The target was the outer-membrane lipoprotein LolB from Acidobacteriota.

Target sequence: MPLQAPPPVVAPAPAAPVRAQYGWGYAGADGEGVGTLSLLMEAASGKLILELHAPGERLLLLEGDAASGYRLQVPRQKLDQRATYLSQLPLPFLPQVLSVEGLLHLLRTGEGTGVSILKKDAQGPLKLHWRGKDARGKDQQVWLDRKRWEGK

Starting binder sequence: DRRLRRILRRQFGITPEEFDDYVENKFEFKKNLFLERFPEPRPGQVRRFFRRLRRKMRRRFGDELAPYYNALIDEYRREFEAELRQ

Here is the predicted structure of the unmutated complex.
């Protein structure tokens, strides 16, 4: 008879990471753009991979976790910046991300400054619209259209 | 489709998934703007919207990919027109 492993210590299972994908649309003073926003989010560790793509081009990559800090790369702006906290990294073309928990809350509920829900389904917001300002105080808008959501 | 994948890789350095996503995302973005201006668009306005969208795809991807992006746009038009009748 094989030995059984001892029962695991009963602790809450860590929340599985959320993987999500959105169609991204942008309009601002410097022009318009479309792409795909891909996300990996895990609130407990602060893990985030946030990537904005257009065909053949990465427009933005934000990655890291609470233990190692975060890195923001925006190739067209020649930006490659590191910070300990997400709140220290100014994001172009997107609503500011202050924490992974805050980002998940925004995407799950549509609650946020300048955010409105254009369409929803049984799982929550399906189309989100954000109106904000760029670094120069000019109007900008973002539309996010949920394509995939995996995880709780 | 091997022909689509070959053309996209050769001429644009992208995958069919990136191509499909771009066409869809462009349609959704332009549709959001269009419906904001014209919440109940007339048939002529819808026709012009898709003509402009096809023109944008031709400028971006050229004529060789026209069978592929126009097939996607044809499907989007059918869906959008059905949505408008509701």
């Amino acid at each position: 008879m094989p030995l059984q492993a001892p029962p695991p210590v009963v602790a809450p299972a860590p929340a599985a990471p959320v993987r999500a994908q959105y169609g991204w649309g942008y309009a601002g003073a410097d022009g318009e753009g479309v792409g795909t926003l891909s996300l990996l989010m895990e609130a407990a560790s602060g893990k985030l991979i946030l990537e904005l793509h257009a065909p053949g081009e990465r427009l933005l990559l934000l990655e890291g976790d609470a233990a190692s800090g975060y890195r923001l790369q925006v190739p067209r702006q020649k930006l490659d910046q590191r910070a300990t906290y997400l709140s220290q990294l100014p994001l172009p073309f997107l609503p500011q991300v202050l924490s992974v928990e805050g980002l998940l809350h925004l995407l799950r509920t549509g609650e946020g400054t300048g955010v409105s829900i254009l369409k929803k389904d049984a799982q929550g917001p399906l189309k989100l619209h954000w109106r904000g300002k760029d670094a120069r105080g000019k109007d900008q808008q973002v539309w996010l259209d949920r394509k995939r959501w995996e995880g709780k | 489709d091997r022909r689509l994948r070959r053309i996209l890789r050769r001429q644009f350095g992208i995958t069919p998934e990136e191509f499909d996503d771009y066409v869809e995302n462009k349609f959704e973005f332009k549709k959001n703007l269009f419906l904001e201006r014209f919440p109940e668009p007339r048939p002529g306005q819808v026709r012009r919207f898709f003509r402009r969208l096809r023109r944008k795809m031709r400028r971006r991807f050229g004529d060789e990919l026209a069978p592929y992006y126009n097939a996607l746009i044809d499907e989007y038009r059918r869906e959008f027109e059905a949505e408008l009748r509701q």

All structures and changes in binding described here were predicted by computation, and none was measured.

The first mutant, D21A, decreased predicted affinity relative to the starting design. D21, in the binder's second helix, had formed a salt bridge with K147 on a target strand. Alanine has neither the charge nor the reach for that pairing, and it made no lasting contact with the target. The lost bridge was the likely cost, and the starting design remained the incumbent.

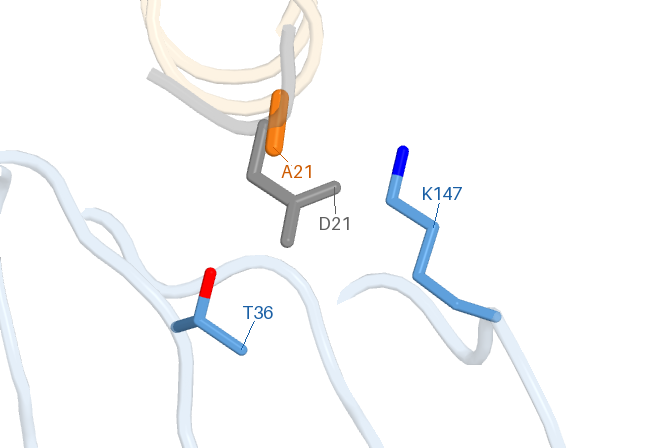
D21A near target T36 and K147, with the old side chain in gray, the new one in orange and target residues in blue. The close-ups each come from a single predicted structure, whose polar contacts are dashed; the text goes by what most predictions agree on, which may be fewer bonds.

E28W was predicted to be deleterious. In the same helix, E28 had paired with target K127, although it also lay near the like charge of target D145. Tryptophan spread across target L118, K127, W143, L144 and D145, but gave up the salt bridge. Elsewhere, binder F12 gained contacts with the target's P55–G56 loop, while binder D21 lost target K147 and binder N25 lost its hydrogen bond to target T36. The added packing apparently did not repay the polar losses.

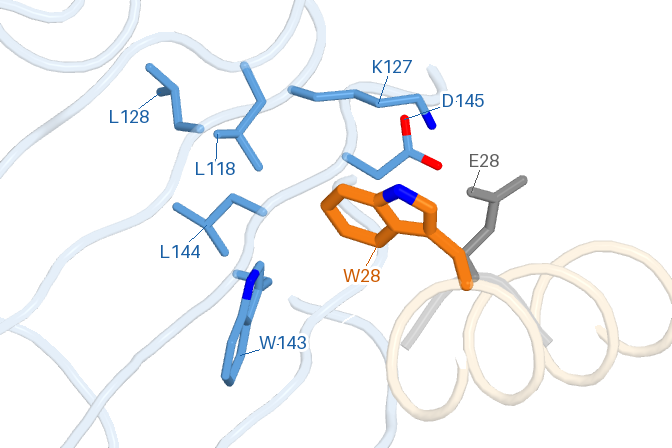
E28W with target L118, K127, W143 and D145 among the residues drawn.

With E36Q, predicted affinity increased. Farther along the second helix, E36 had only grazed target R131, whereas glutamine formed a hydrogen bond with target Q141. An amide can both donate and accept hydrogen bonds and is cheaper to shield from water than a carboxylate, which may explain the gain. It came despite the loss of the bridge between binder D21 and target K147, and this mutant became the incumbent.

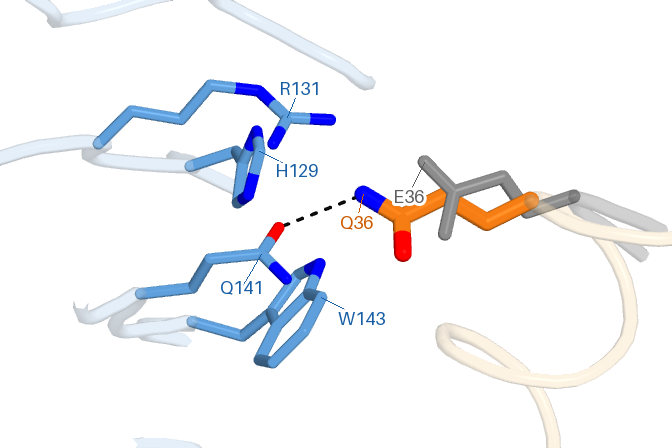
E36Q beside target H129, R131, Q141 and W143.

E24T was predicted to be neutral. The shorter, uncharged threonine gave up the salt bridge from E24 to target K147 and hardly reached the lysine. Binder D21, about one helical turn away, recovered its own bridge to K147, so one acid may simply have stood in for the other. The incumbent kept E24.

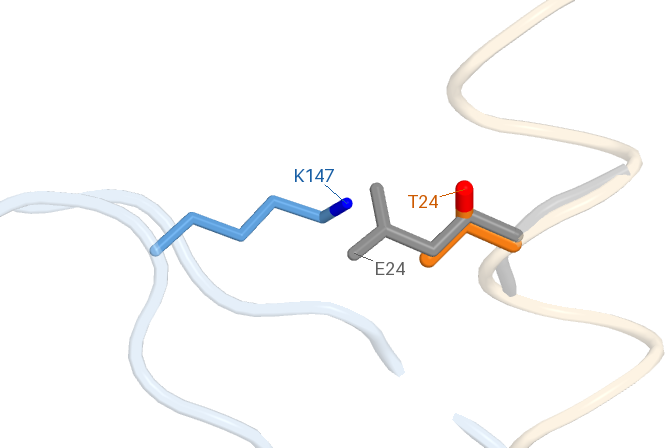
E24T and target K147.

Predicted affinity fell sharply with I14H+K30N+L33Y. Histidine, in the loop before the binder's second helix, lay against target P55 as isoleucine had. Within that helix, N30 lost the salt bridge that lysine had made with target E32, and Y33 kept leucine's contact with target W143 while also reaching target A27. The missing bridge or a poor fit of either new ring could have contributed, but the mutations were not tested separately. None was retained.

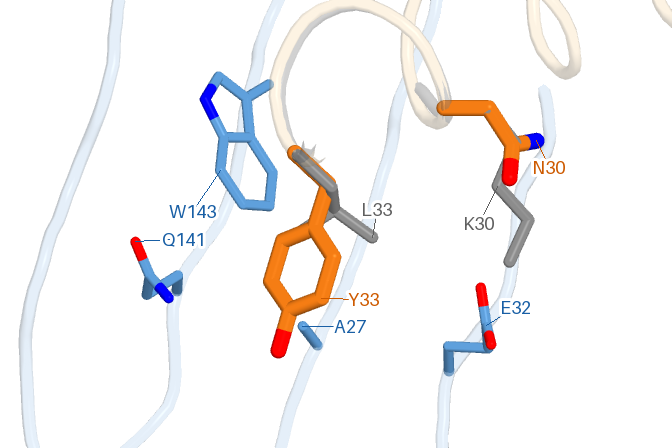
L33Y and K30N with target A27, E32, Q141 and W143.

Y22D was predicted to be beneficial. In the incumbent, this second-helix tyrosine rested against target P55, and the much smaller aspartate did the same. Nearby, binder D21 regained its bridge to target K147, while binder K30 lost its bridge to target E32. This exchange did not clearly explain the improvement, though it suggested that a large ring was unnecessary here. The new incumbent carried Y22D+E36Q.

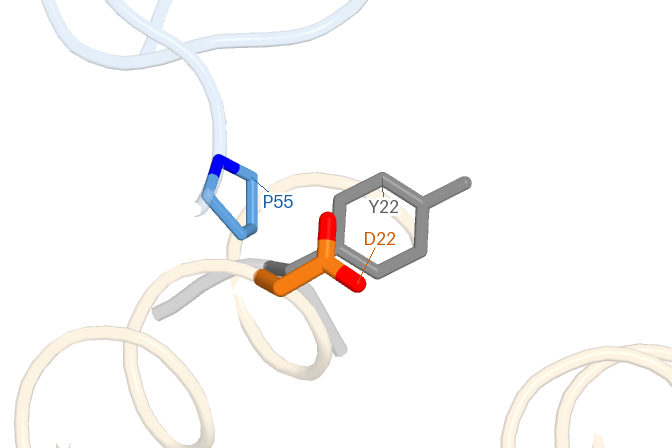
Y22D next to target P55.

D22Y+K30Y+N32L left predicted affinity essentially unchanged. The restored Y22 touched target V34 and G35 as well as P55. Y30 lay against target E32 and V34 and hydrogen-bonded to E32, which lysine had scarcely reached. L32 met target H129, giving up asparagine's hydrogen bond to target K127 and its contact with W143.

The binder also shifted, bringing its F12 onto the target's P55–G56 loop and its N25 onto target W143. Binder N25 lost hydrogen bonds to target G35 and T36, and binder D21 lost its salt bridge. Gains and losses seemed to cancel, and the incumbent stayed.

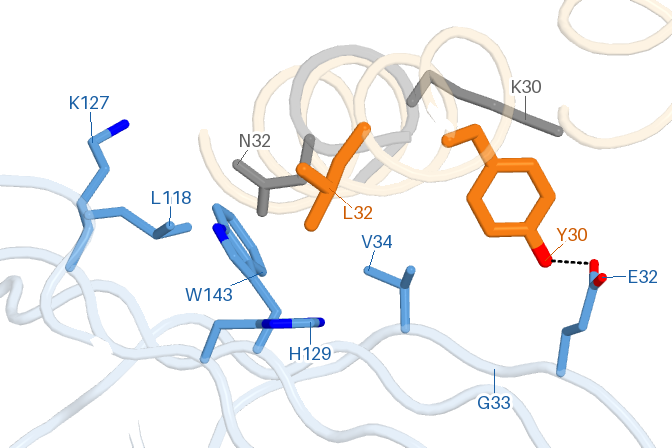
N32L and K30Y with target E32, V34, K127, H129 and W143.

D22L caused a large decrease in predicted affinity. Leucine contacted target P55 just as aspartate had, and binder K30 even recovered its bridge to target E32, so the contacts did not account for the drop. A branched, wholly nonpolar side chain may have suited this spot poorly, even though a proline neighbor would seem to invite one. The incumbent kept D22.

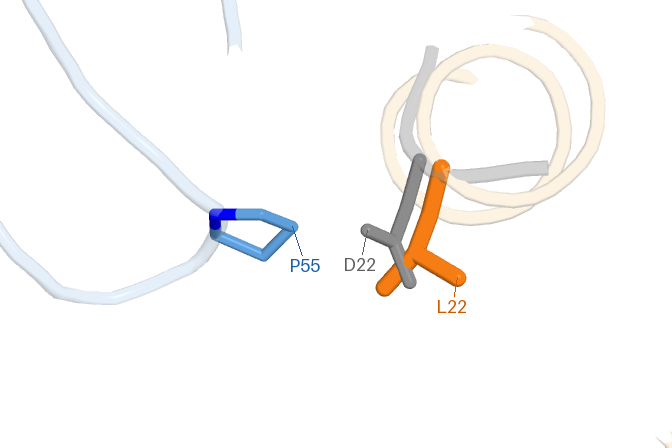
D22L against target P55.

R60K had no appreciable effect on predicted affinity. R60, in the binder's third helix, only brushed target P55 in this pose, and lysine made no persistent target contact. Exchanging one long, positive side chain for another at the margin of the interface presumably disturbed little. Arginine was kept.

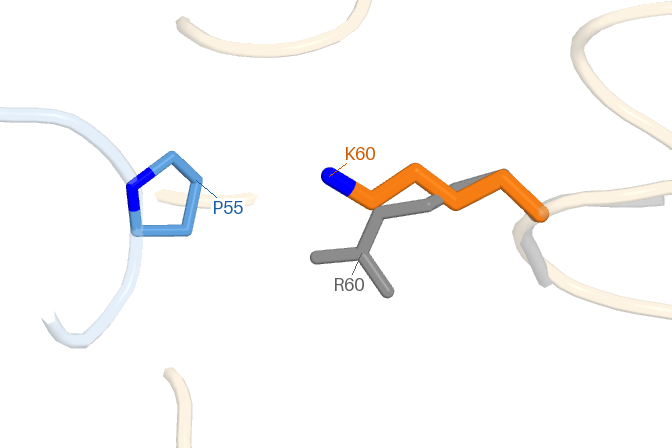
R60K near target P55.

K26S+K30Y+N32L increased predicted affinity. In the second helix, the small S26 largely withdrew from target V34, where lysine had rested. Y30 covered V34 and target E32, in place of a lysine that had hardly touched the latter. L32 kept asparagine's contact with target W143 but lost its hydrogen bond to target K127. Tyrosine and leucine offered nonpolar surfaces that plausibly suited the exposed valine and tryptophan.

The pose shifted here too. Binder F12, in the first helix, settled on target P55 and made a backbone-to-backbone hydrogen bond with G56, and binder N25 moved onto target W143. The bridge from binder D21 and the bonds from binder N25 to target G35 and T36 were lost. This comparison could not credit any single mutation, and all three joined Y22D+E36Q in the new incumbent.

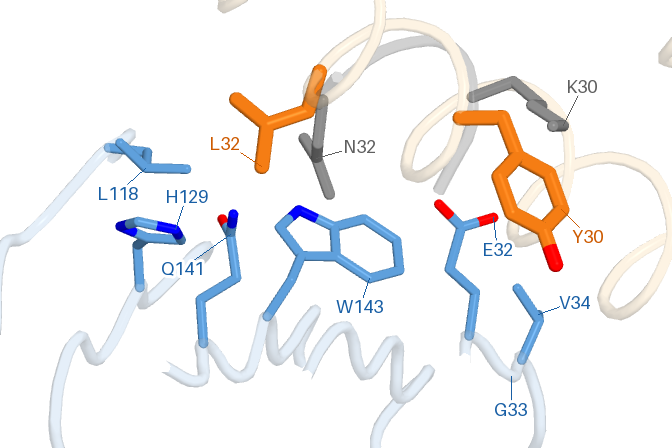
N32L and K30Y with target E32, V34, H129 and W143.

Y30F was predicted to be neutral. Phenylalanine lay against target E32 and V34 just as tyrosine had. Since the two differ only by a hydroxyl, the ring appeared to supply whatever this position contributed. Y30 stayed in the incumbent.

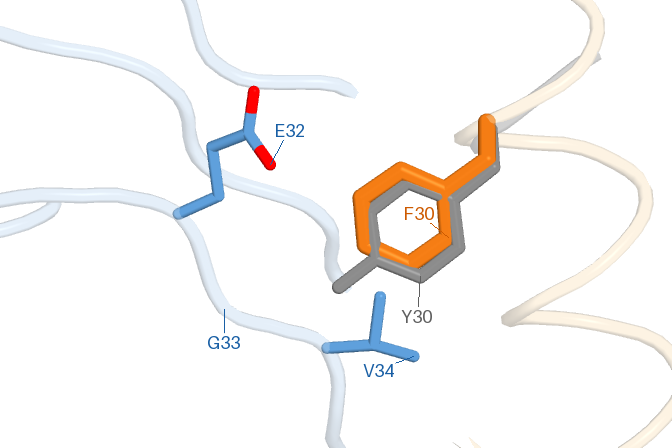
Y30F beside target E32, G33 and V34.

R60P was predicted to be strongly deleterious. In the incumbent's shifted pose, R60 hydrogen-bonded to the backbone of target V34 and leaned on P55. Proline kept only the P55 contact. The binder moved, and although its N25 regained a bond to the target G35 backbone, its F12 and I14 both left the target loop. Proline lacks the backbone hydrogen that a helix needs, so distortion of the third helix may have mattered more than the lost side-chain bond. The mutation was discarded.

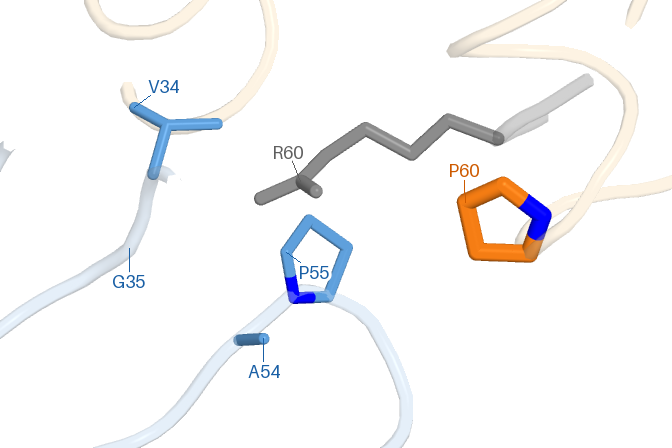
R60P with target V34, G35, A54 and P55.

A steep drop in predicted affinity followed I14V+N25I+F29M. The shorter V14 no longer held target P55. I25 still touched target K147, but lost asparagine's hydrogen bond to it and its contact with W143. F29, in the second helix, had lain across target G25, Y26, A27, V34 and W143. Methionine kept V34 and W143 but slid toward target G23, W24 and D145.

As the pose changed, binder F12 left the target loop and binder E28 lost its bridge to target K127. New contacts, including a hydrogen bond from binder D22 to target H53, evidently did not compensate. Glycine and alanine leave a low patch on a sheet that a flat ring can cover well, so losing F29 was a plausible cause, though not an isolated one. The incumbent was unchanged.

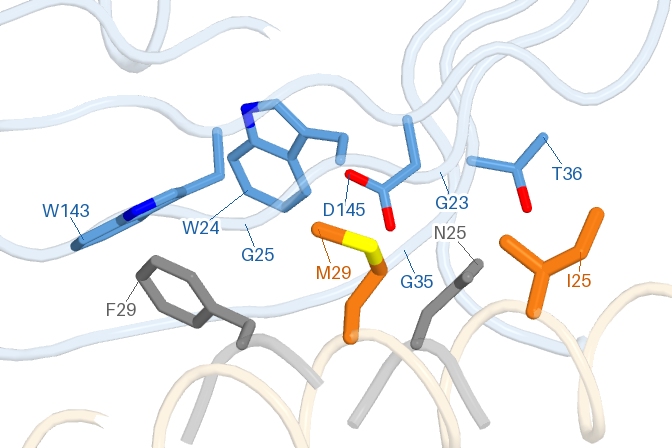
F29M and N25I with target G23, W24, G25, W143 and D145.

D22Y, now on its own, was predicted to be neutral. Tyrosine added target V34 and G35 to aspartate's contact with P55, and binder S26 closed on V34. Binder R60 traded its bond to the V34 backbone for one to the P55 backbone and a salt bridge with target E57. D22 was kept, although its earlier advantage seemed to depend on its surroundings. This mutant differed from D22Y+K30Y+N32L only in having serine at binder position 26, and it matched a better incumbent, which indirectly suggested that K26S had helped.

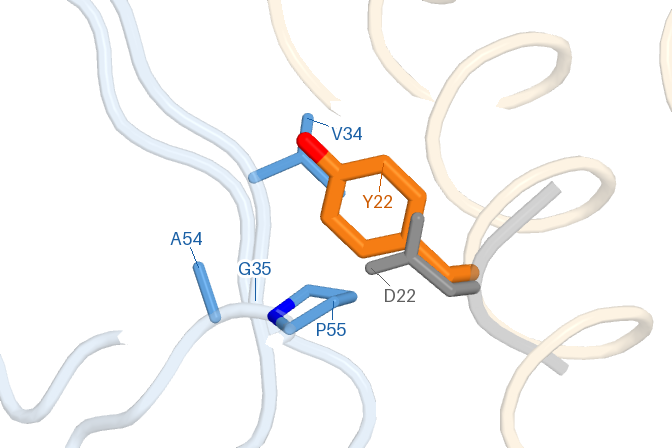
D22Y with target V34, G35, A54 and P55.

Predicted affinity held steady with D22N. Asparagine stayed against target P55 and added a hydrogen bond to the target V34 backbone. Binder S26 gained contact with V34, while binder F29 and R60 lost theirs. The negative charge therefore seemed dispensable. Aspartate, asparagine and tyrosine all carry a polar group that leucine lacks, a possible reason they were tolerated, although leucine had been tried in an earlier incumbent. D22 again stayed.

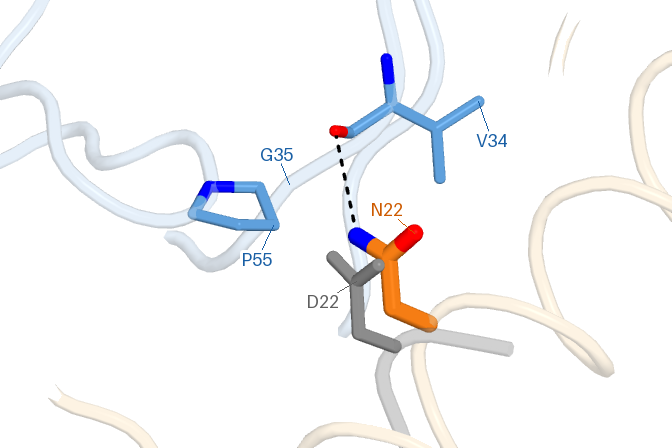
D22N with target V34, G35 and P55.

For E28H+F29Y+L32F, predicted affinity decreased greatly. No reliable pose emerged, so only the old contacts could guide interpretation. Histidine removed the acid that had paired with target K127, tyrosine added a hydroxyl to the ring lying over target G25 and A27, and phenylalanine enlarged a side chain resting on target W143. Lost charge pairing and crowding were both possible, and the mutant was set aside.

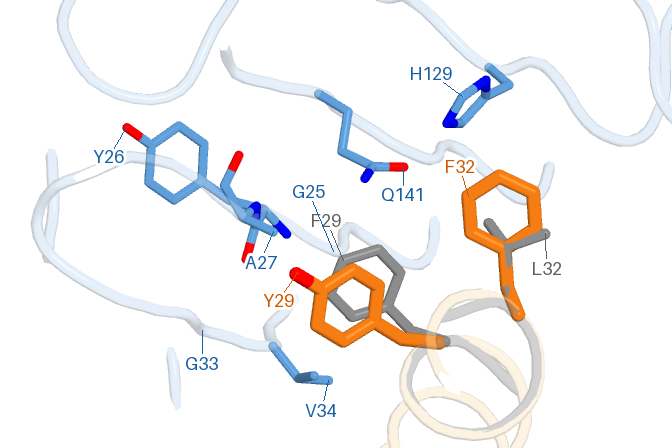
F29Y and L32F laid onto the incumbent's pose, near target G25, Y26, A27, V34 and H129.

F12I+E28F+F29D was predicted to be highly deleterious, and the binder could not be placed with any certainty. The mutations replaced the ring on target P55, removed the acidic partner of target K127, and put a short, charged side chain where F29 had covered the sheet. Burying aspartate against target V34 and W143 would be expected to be costly, but its share of the damage could not be separated. The incumbent stood.

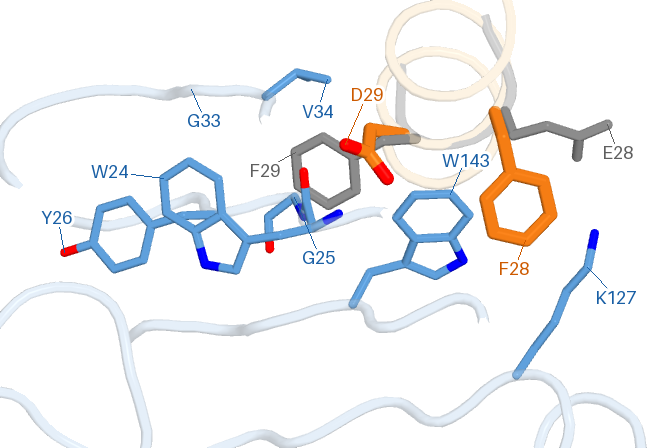
F29D and E28F laid onto the incumbent's pose, near target G25, V34, K127 and W143.

N25V+S26G+F29M also lowered predicted affinity severely and gave no dependable pose. Valine could not reproduce the hydrogen bond from N25 to target K147. Glycine replaced a serine that had only skimmed target V34, and may have loosened the second helix. Methionine again removed the ring that had spanned the target sheet. Any of these could have contributed, and none was carried forward.

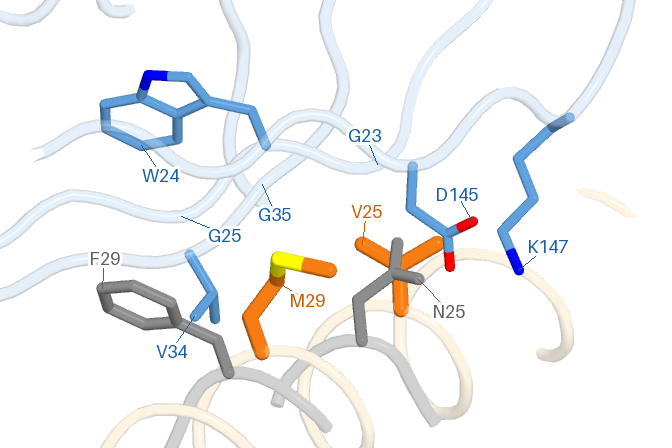
F29M and N25V with target G23, G25, V34, D145 and K147.

The best design overall was the incumbent carrying Y22D+K26S+K30Y+N32L+E36Q. Its predicted affinity was far higher than that of the starting design, and its interface was modelled with confidence.

Final binder sequence: DRRLRRILRRQFGITPEEFDDDVENSFEFYKLLFLQRFPEPRPGQVRRFFRRLRRKMRRRFGDELAPYYNALIDEYRREFEAELRQ

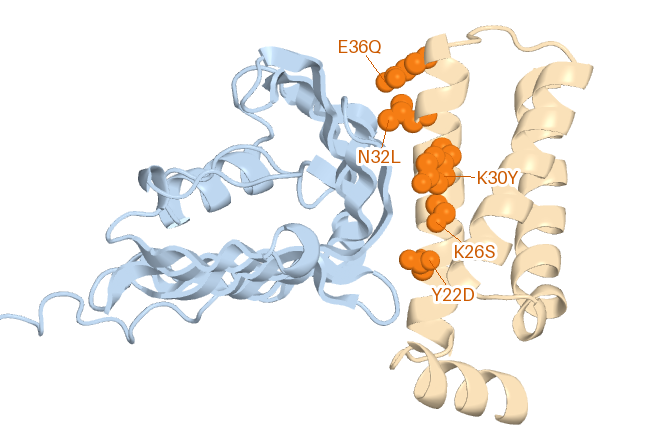
The whole final complex, with the target in pale blue, the binder in pale orange and side chains that differ from the start as orange spheres.

The predictions favored a binder that laid a helix across the target's sheet, with F29 covering target G25, Y26, A27, V34 and W143. Every mutant that replaced this phenylalanine fared much worse, although each carried other mutations. Around it, the favored design had an aromatic ring at position 30, either tyrosine or phenylalanine, over target E32 and V34. It also had leucine at 32 on target W143, leucine at 33 by target A27, and a small serine at 26. A second patch formed around target P55, enclosed by binder F12, I14, D22, R60 and F61. Position 22 accepted aspartate, asparagine or tyrosine in the final setting.

Polar partners bordered this packing. The predictions favored glutamine at binder position 36 for target Q141, an acid at 28 for target K127, and asparagine at 25 for target K147, though N25 was never changed alone. Binder E17 and K56 made untested salt bridges with target R148 and E32, respectively. The predictions disfavored leucine at 22, proline at 60, tryptophan at 28 and, in the starting pose, alanine at 21. Extra contacts alone did not ensure higher predicted affinity, particularly when they came at the expense of polar pairings.